A binder at this site on a Kitasatospora repeat protein (TIGR01451 family) had to match strands bearing mixed nonpolar, polar and charged side chains, bordered by loops rich in acidic residues. Covering such a surface displaces water from polar groups, which then need new partners. All structures and binding effects described here were inferred by computation, and none was observed experimentally.

Target sequence: MRRRLGPLSRAGTCAAICALATGTTLLGSGPALGEPAPAGHRAAAAAEVHSDLRVIEAEIDPVQPGGTTTLRAVISNDGPGETDAGFAVTVRLPEGATAVGPFFPDNCHPDTEADDLLCHFDTGLPVLRSASVEVPVRVEAGLHPGDQLEDGLVTVYDPDQPEITHSRPFAIDIV

Starting nanobody sequence: QVQLQESGGGLVQAGGSLRLSCAASGNSFGFYPIGWYRQAPGKEREFVAAIIRPTVIKYADSVKGRFTISRDNAKNTVYLQMNSLKPEDTAVYYCASNLREYWGQGTQVTVSS

The predicted pose of the binder on its target:
């Protein structure tokens, strides 16, 4: 298992304690003076307390040719940090399957450039909690029982730390 | 299972260019987010660049403007174009995916002054 890359050590001590003062200092807001963050490295930010978003489930029931079924994916945050802002989940369907809505969450939209469905969650995911994505799918009528539509993929990422991502593949069995 | 294979490393003079390739095999891998990392002797492995989606790309500050990451889904390959190379870019370069659970074997890049 690979370790996260970012340095986890924080410089200094205080930032977190001065939650909102942050600038903590009653002084100006910019990174001026009182807060010469180690600008060359990383700002002291939630980014150093890493969330660990994972796709822990990507399930879809078998379906008849031309039928409809629903992909259900579950995202968890294994921590140790929680997401403060939202996160994104993408669903790439196998060839031969099309998303037909309604989607959960409501903020899911096809992205033709990426050839997937992009879903946004506007709030963070606490440690050891989960979020669900539900995508109704129709498969082509010309398929045959025993076919398997391969190469579906569910990916979760934090737009603010996109280098930390997790994906889980799925396939659709035709019955 | 996803397998990654880096290539394209070598020796180059400062100011030169190299293009690294990360070829992937396995189901759906051409669609996985991919990142490049590097490790110089005696240093910790550091992030270089990642491509998550066609429009979601991130670079380390030290390489912005000099390196470009791109993806060819038809070939299941991610590229790192490295221009204006400096001796400080000397390292073993790795590609990785899936919370860095899948790594390639690495390719050596050496930039001579």
């Amino acid at each position: 298992m690979r370790r996260r890359l970012g340095p986890l050590s924080r410089a200094g001590t205080c930032a977190a304690i001065c939650a909102l003062a942050t600038g903590t200092t009653l002084l100006g807001s910019g990174p001026a003076l009182g807060e010469p963050a180690p600008a060359g490295h990383r700002a002291a930010a939630a980014a150093e307390v890493h969330s660990d978003l994972r796709v822990i489930e990507a399930e879809i029931d078998p379906v008849q040719p031309g039928g409809t079924t629903t992909l259900r994916a579950v995202i968890s945050n294994d921590g140790p940090g929680e997401t403060d802002a939202g996160f994104a989940v993408t669903v790439r369907l196998p060839e031969g399957a099309t998303a037909v809505g309604p989607f959960f969450p409501d903020n899911c939209h096809p992205d033709t450039e990426a050839d997937d469905l992009l879903c946004h969650f506007d709030t963070g995911l606490p440690v050891l909690r989960s979020a669900s994505v539900e995508v109704p799918v129709r498969v082509e009528a010309g398929l045959h029982p025993g076919d398997q539509l391969e190469d579906g993929l569910v990916t979760v990422y934090d737009p603010d730390q996109p280098e930390i991502t997790h994906s889980r593949p799925f396939a659709i069995d035709i019955v | 299972q996803v397998q990654l294979q880096e290539s394209g490393g070598g020796l180059v003079q400062a100011g030169g260019s190299l293009r690294l390739s990360c070829a992937a095999s396995g189901n759906s891998f051409g669609f996985y987010p991919i990142g490049w990392y590097r490790q110089a002797p005696g240093k910790e492995r550091e992030f270089v660049a990642a491509i998550i989606r066609p429009t979601v790309i991130k670079y380390a500050d030290s390489v912005k403007g000099r390196f470009t990451i791109s993806r060819d889904n038809a070939k299941n390959t991610v590229y790192l174009q490295m221009n204006s190379l400096k001796p400080e870019d000397t390292a073993v370069y790795y590609c990785a995916s899936n919370l860095r659970e899948y790594w390639g074997q690495g390719t050596q890049v050496t930039v001579s002054s």

Numbering is sequential along each chain rather than by an antibody scheme. Edited residues belong to the binder, and the partners they touched belong to the target. The starting nanobody served as the current lead until a variant displaced it.

Trial 1 combined S28N in CDR1, P54R in CDR2 and N98F in CDR3. S28 had hydrogen-bonded to D151, P54 had rested against E113 and A114, and N98 had bonded to the S167 backbone. For binding to the target, the edits were predicted to be very harmful, and no reliable complex emerged. Phenylalanine cannot make the side-chain hydrogen bond at 98, which may have contributed.

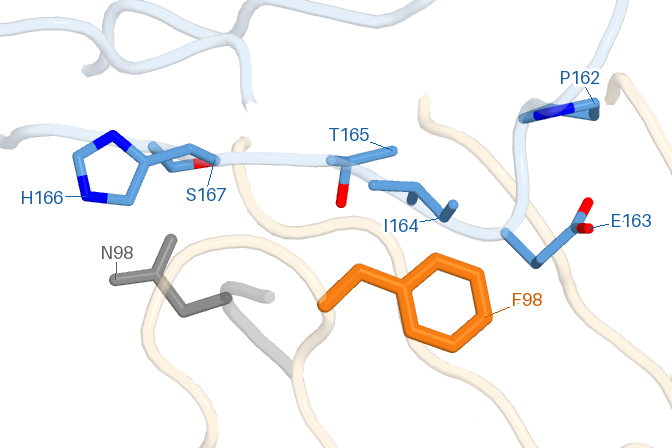
N98F, laid onto the lead's pose near target T165, H166 and S167, with the old side chain gray, the new one orange and target residues blue. Throughout, dashed lines are the polar contacts of just the one model drawn; the text follows the consensus of the predictions, so the two can differ.

Trial 2 paired Y32R in CDR1 with I52V in CDR2. Y32 had lain against L153 and S167, and I52 against Y157, P162 and T165. The variant performed worse than the current lead in the predictions. In a shifted pose, V52 kept the same partners, whereas R32 retained only L153, suggesting that arginine covered this patch less well than an aromatic ring.

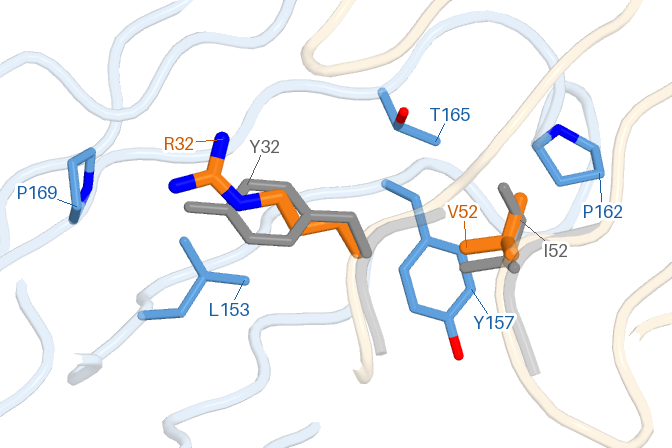
I52V and Y32R with target L153, Y157, P162 and T165, the old binder laid onto the new pose.

Trial 3 introduced S28K, Y32I and I52R, replacing the serine bonded to D151, the ring on L153 and S167, and the isoleucine beside Y157. The edits sharply weakened predicted binding and left the placement uncertain. A long, charged side chain at 52 may have been difficult to bury against target Y157 and P162.

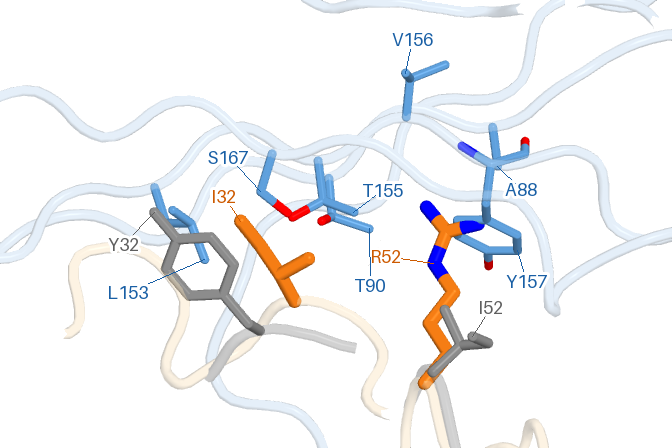
I52R and Y32I, laid onto the lead's pose near target L153, T155 and Y157.

Trial 4 made Y32F, P54T and L99R. Y32 had covered L153 and S167, and P54 had met E113 and A114. In CDR3, L99 had contacted I164, T165 and H166, with a backbone hydrogen bond to T165. With these edits, computed binding went down steeply, and the binder found no dependable position. Arginine at 99 could have been crowded, or repelled by nearby target R54.

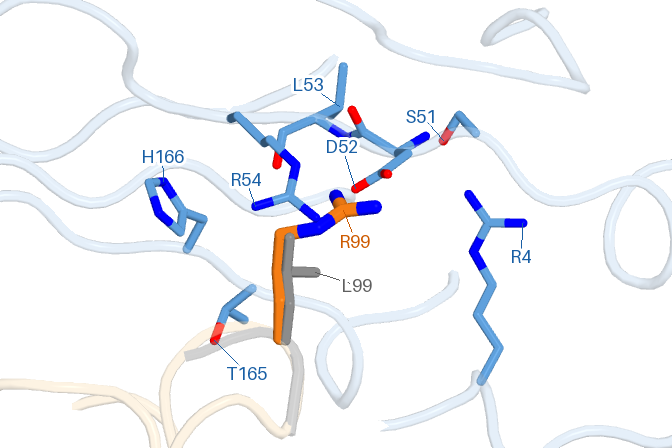
L99R, laid onto the lead's pose near target R54, T165 and H166.

Trial 5 combined Y32R and L99R, replacing the ring on L153 and S167 and the leucine along I164 to H166. Modelling suggested that the pair severely hindered recognition of the target, and it yielded no trustworthy pose. Y32R had done less damage alongside I52V, which cast further suspicion on R99.

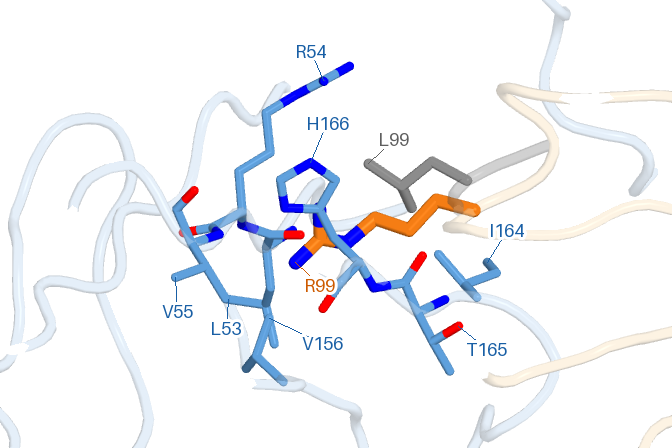
L99R, laid onto the lead's pose near target R54, I164 and H166.

Trial 6 joined Y32I to the CDR2 edits A50K and V56W. Y32 had contacted L153 and S167, A50 had touched E163, and V56 had touched P162. The computed verdict was strongly unfavorable, with no settled binding arrangement. Although lysine could complement E163, the larger side chains may have left too little room for that target loop.

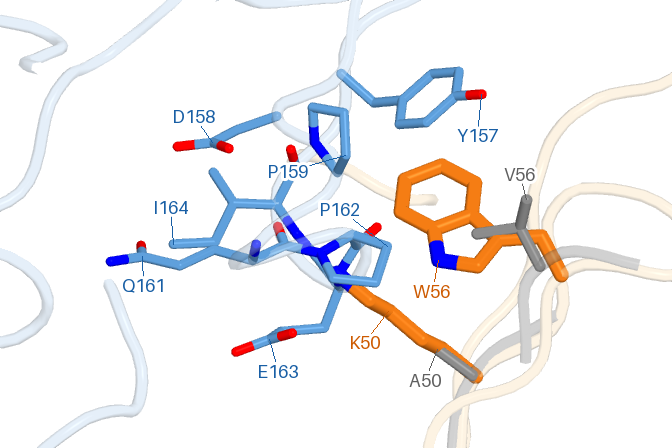
V56W and A50K, laid onto the lead's pose near target Y157, P162 and E163.

Trial 7 made R53K in CDR2, together with N98D and L99S. R53 had formed salt bridges with D111 and D116 while lying against T90, L118 and Y157. N98 had bonded to the S167 backbone, and L99 had lined I164 to H166. The edits were predicted to be beneficial, and the variant became the current lead. In the adjusted pose, K53 kept the salt bridges and exchanged its other contacts for A114, while binder T55 replaced P54 against E113. D98 hydrogen-bonded to the H166 and S167 backbone and to the S167 side chain, and S99 stayed against I164 and T165. A carboxylate is a strong hydrogen-bond acceptor, and the smaller neighbor may have helped it approach the strand.

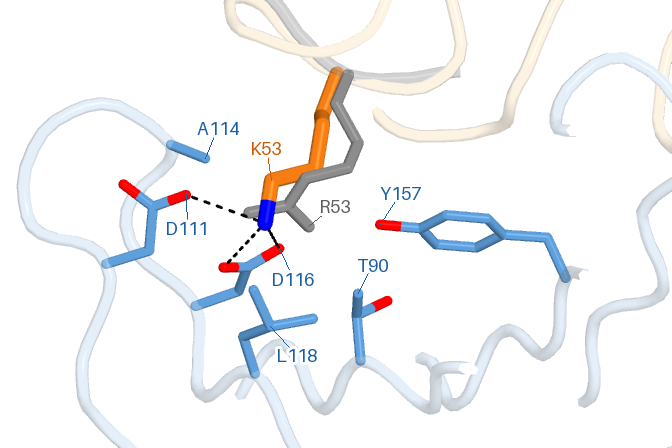
R53K with target T90, D111, A114, D116, L118 and Y157.

Trial 8 tested I52Y, D98N and R100M. I52 had contacted Y157, P162 and T165, D98 had bonded to H166 and S167, and R100 in CDR3 had no steady partner. The variant was predicted to perform worse than the current lead. Y52 bonded to T90 and met T155 and Y157, but left P162 and T165. N98 kept a hydrogen bond only to the S167 backbone, and M100 merely grazed R10. The losses apparently outweighed the gains, which included new bonds from binder T55 to E113.

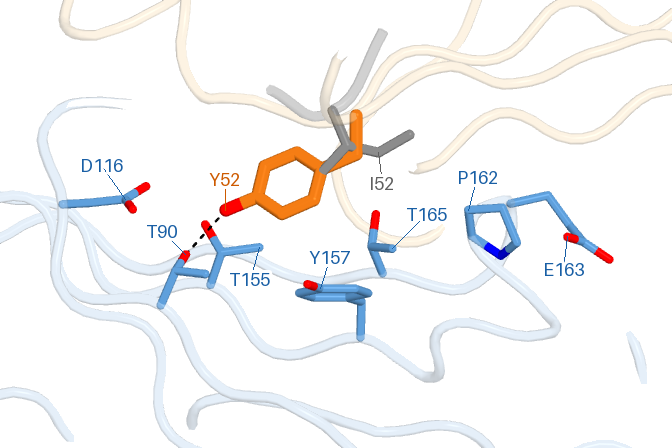
I52Y with target T90, T155, Y157, P162 and T165.

Trial 9 paired T55N in CDR2 with R100G. T55 had rested against E113, while R100 had made no lasting contact. The edits improved predicted binding, and both were carried into the current lead. N55 kept E113 and added a hydrogen bond to D111, plausibly because its amide reached farther than the threonine hydroxyl. G100 had no steady partner either, but as the pose shifted, binder D98 gained a bond to T165 and binder E101 a salt bridge to target R54. Glycine may have allowed CDR3 to settle differently.

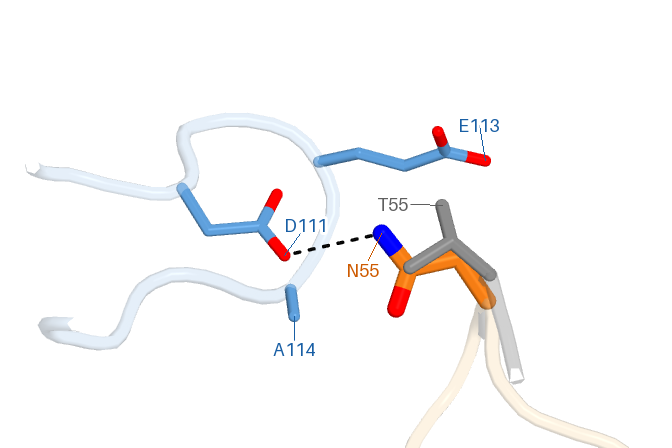
T55N with target D111, E113 and A114.

Trial 10 restored three starting residues through N55T, D98N and S99L. N55 had bonded to D111, D98 to T165 and S167, and S99 to the T165 backbone. When these edits were made, predicted binding fell sharply. T55 lost D111, and N98 lost the bonds to the T165 and S167 side chains. L99 contacted R54 and I164 to H166, and binder K58 bonded to the D160 backbone, but these contacts seemed a poor exchange for the lost hydrogen bonds.

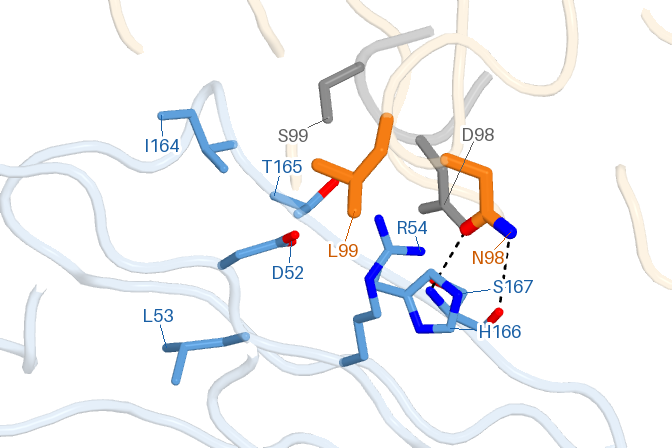
S99L and D98N with target R54 and I164 to S167.

Trial 11 combined K53T and D98N, replacing the lysine paired with D111 and D116 and the aspartate bonded to T165 and S167. The model indicated that recognition was greatly hindered. T53 only brushed T90 and D116, and N98 held only the S167 backbone. In the altered pose, binder V56 left P162, and the salt bridges from binder K58 and E101 disappeared. Neutralizing both positions probably loosened the wider interface.

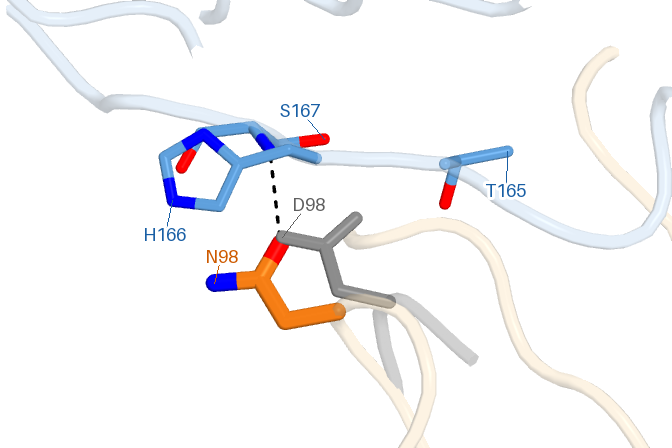
D98N with target T165, H166 and S167, the old binder laid onto the new pose.

Trial 12 made Y32H and, in CDR2, K58R. Y32 had covered L153 and S167, while K58 had touched P162 and formed a salt bridge with E163. The predicted verdict was decidedly unfavorable. H32 retained only L153, R58 retained only P162, and binder D98 lost its bond to T165. Preserving a ring and a positive charge appeared insufficient when their shapes changed.

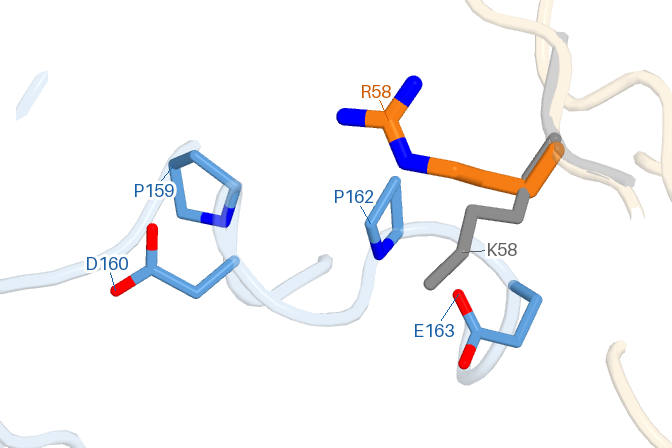
K58R with target P159, D160, P162 and E163.

Trial 13 introduced Y32R, P54N and D98T. Y32 had lain on L153 and S167, P54 on A114, and D98 along T165 to S167. The combination was computed to be highly harmful to binding and gave no credible pose. Threonine likely could not reproduce the carboxylate's hydrogen bonds, and removing proline may have loosened CDR2.

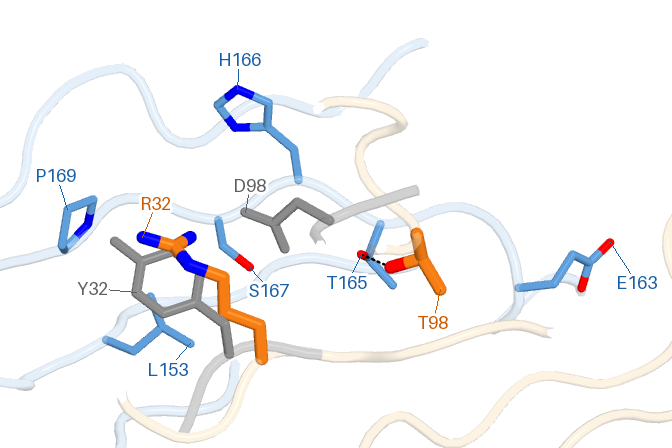
D98T and Y32R with target L153, T165, H166 and S167.

Trial 14 combined S28R and F31E in CDR1 with D98Y. S28 had made a backbone hydrogen bond with D151, F31 had leaned on R92, and D98 had bonded to T165 and S167. The modelled variant performed far worse than the current lead and could not be placed with confidence. The new charges nominally suited target D151 and R92, but a bulky ring at 98 may have disrupted the fit against the strand.

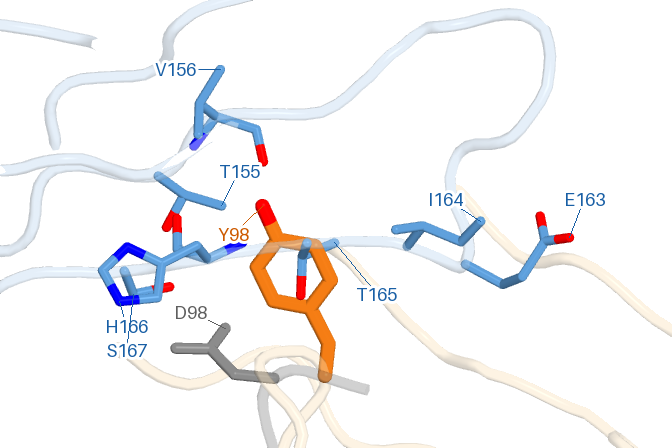
D98Y, laid onto the lead's pose near target T165, H166 and S167.

Trial 15 paired N55K with S99F. N55 had engaged D111 and E113, while S99 had touched I164 and bonded to the T165 backbone. The edits greatly weakened predicted binding, leaving the complex unresolved. Lysine nominally suited the acidic patch, so crowding by F99 was a plausible, though unisolated, cause.

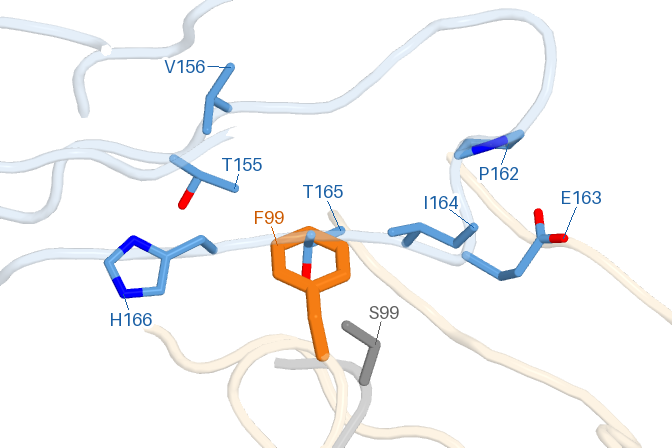
S99F, laid onto the lead's pose near target I164, T165 and H166.

Trial 16 made K53Q and S99N, replacing the lysine bridging D111 and D116 and the serine bonded to the T165 backbone. With these edits in place, expected binding dropped substantially. Q53 only skimmed T90, R92, A114 and D116, N99 scarcely reached I164 and T165, and binder E101 lost target R54. As in trial 11, a neutral residue at 53 seemed unable to hold the acidic patch.

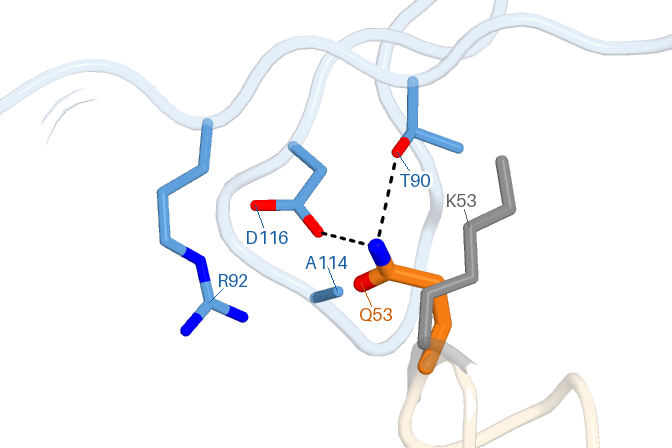
K53Q with target T90, R92, A114 and D116, the old binder laid onto the new pose.

Trial 17 tested K53R and S99L, both returns to starting residues. K53 had contacted D111, D116 and A114, and S99 had contacted I164 and T165. Modelling suggested that the pair markedly hindered recognition. R53 kept the salt bridges and regained T90, L118 and Y157, while L99 made a backbone bond to T165. However, binder F31 lost R92, and N55 lost D111 and E113. The larger side chains may have displaced the binder, although the contacts did not fully explain the size of the decline.

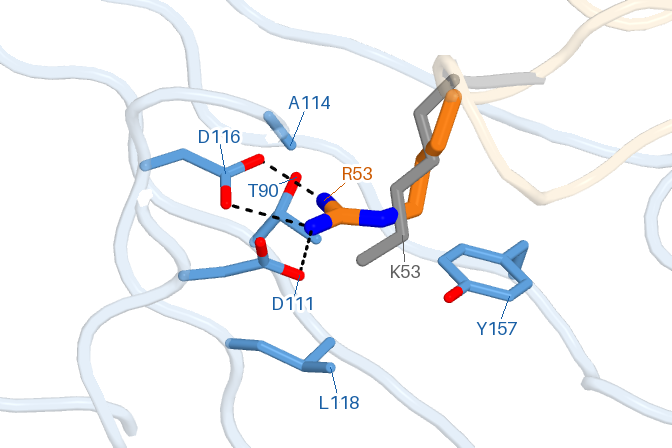
K53R with target T90, D111, D116, L118 and Y157, the old binder laid onto the new pose.

Trial 18 combined G30R and F31Y in CDR1 with I52T. G30 had lacked a steady partner, F31 had leaned on R92, and I52 had contacted Y157, P162 and T165. The computed verdict was favorable, and the variant became the current lead. After a shift in pose, Y31 hydrogen-bonded to R92 and also touched D151. T52 stayed against Y157 and T165 and bonded to the P162 backbone, while R30 made only glancing contact with D151 and L153. The added hydroxyls probably helped by supplying hydrogen bonds while preserving most of the packing.

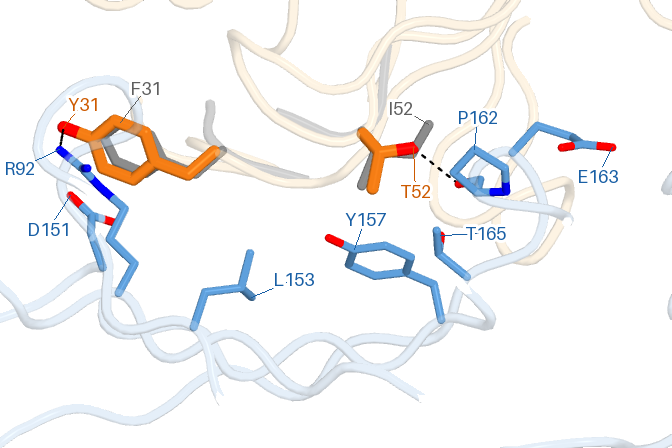
I52T and F31Y with target R92, D151, Y157, P162 and T165.

This variant was the best overall, with a confidently modelled interface and far better predicted binding than the start. It carried G30R, F31Y, I52T, R53K, T55N, N98D, L99S and R100G.

Final nanobody sequence: QVQLQESGGGLVQAGGSLRLSCAASGNSFRYYPIGWYRQAPGKEREFVAAITKPNVIKYADSVKGRFTISRDNAKNTVYLQMNSLKPEDTAVYYCASDSGEYWGQGTQVTVSS

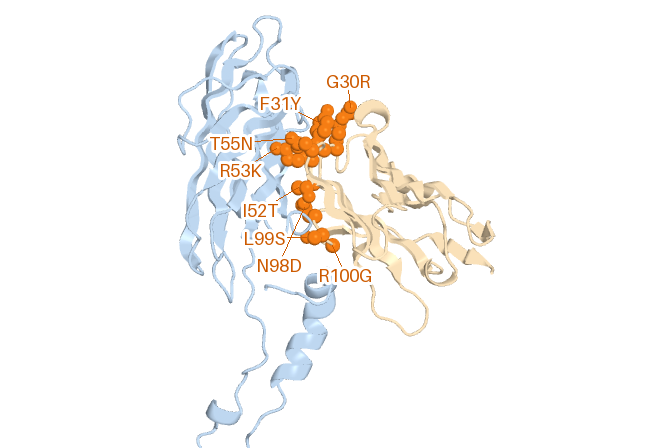
The whole final complex, with the target pale blue, the binder pale orange and side chains that differ from the start as orange spheres.

Because every trial changed several residues, the preferences at individual positions remained inferences. In CDR3, the predictions favored aspartate at 98 to hydrogen-bond with target T165 and S167, a small serine at 99 against the T165 backbone, and E101 opposite target R54. In CDR2, they favored lysine at 53 for target D111 and D116, asparagine at 55 for D111, threonine at 52 beside Y157 and the P162 backbone, and lysine at 58 for E163. In CDR1, they favored tyrosines at 31 and 32, facing target R92 and L153 respectively. Binder P33, F47, A50, P54 and V56 supplied the surrounding packing, while R30 and G100 offered little direct contact.

The predictions disfavored variants that neutralized 53, replaced Y32 or D98, or put bulky side chains at 52 or 99. Adding positive charge near acidic residues was not sufficient. Overall, they favored compact polar side chains that reached specific partners while leaving the aromatic contacts and salt bridges in place.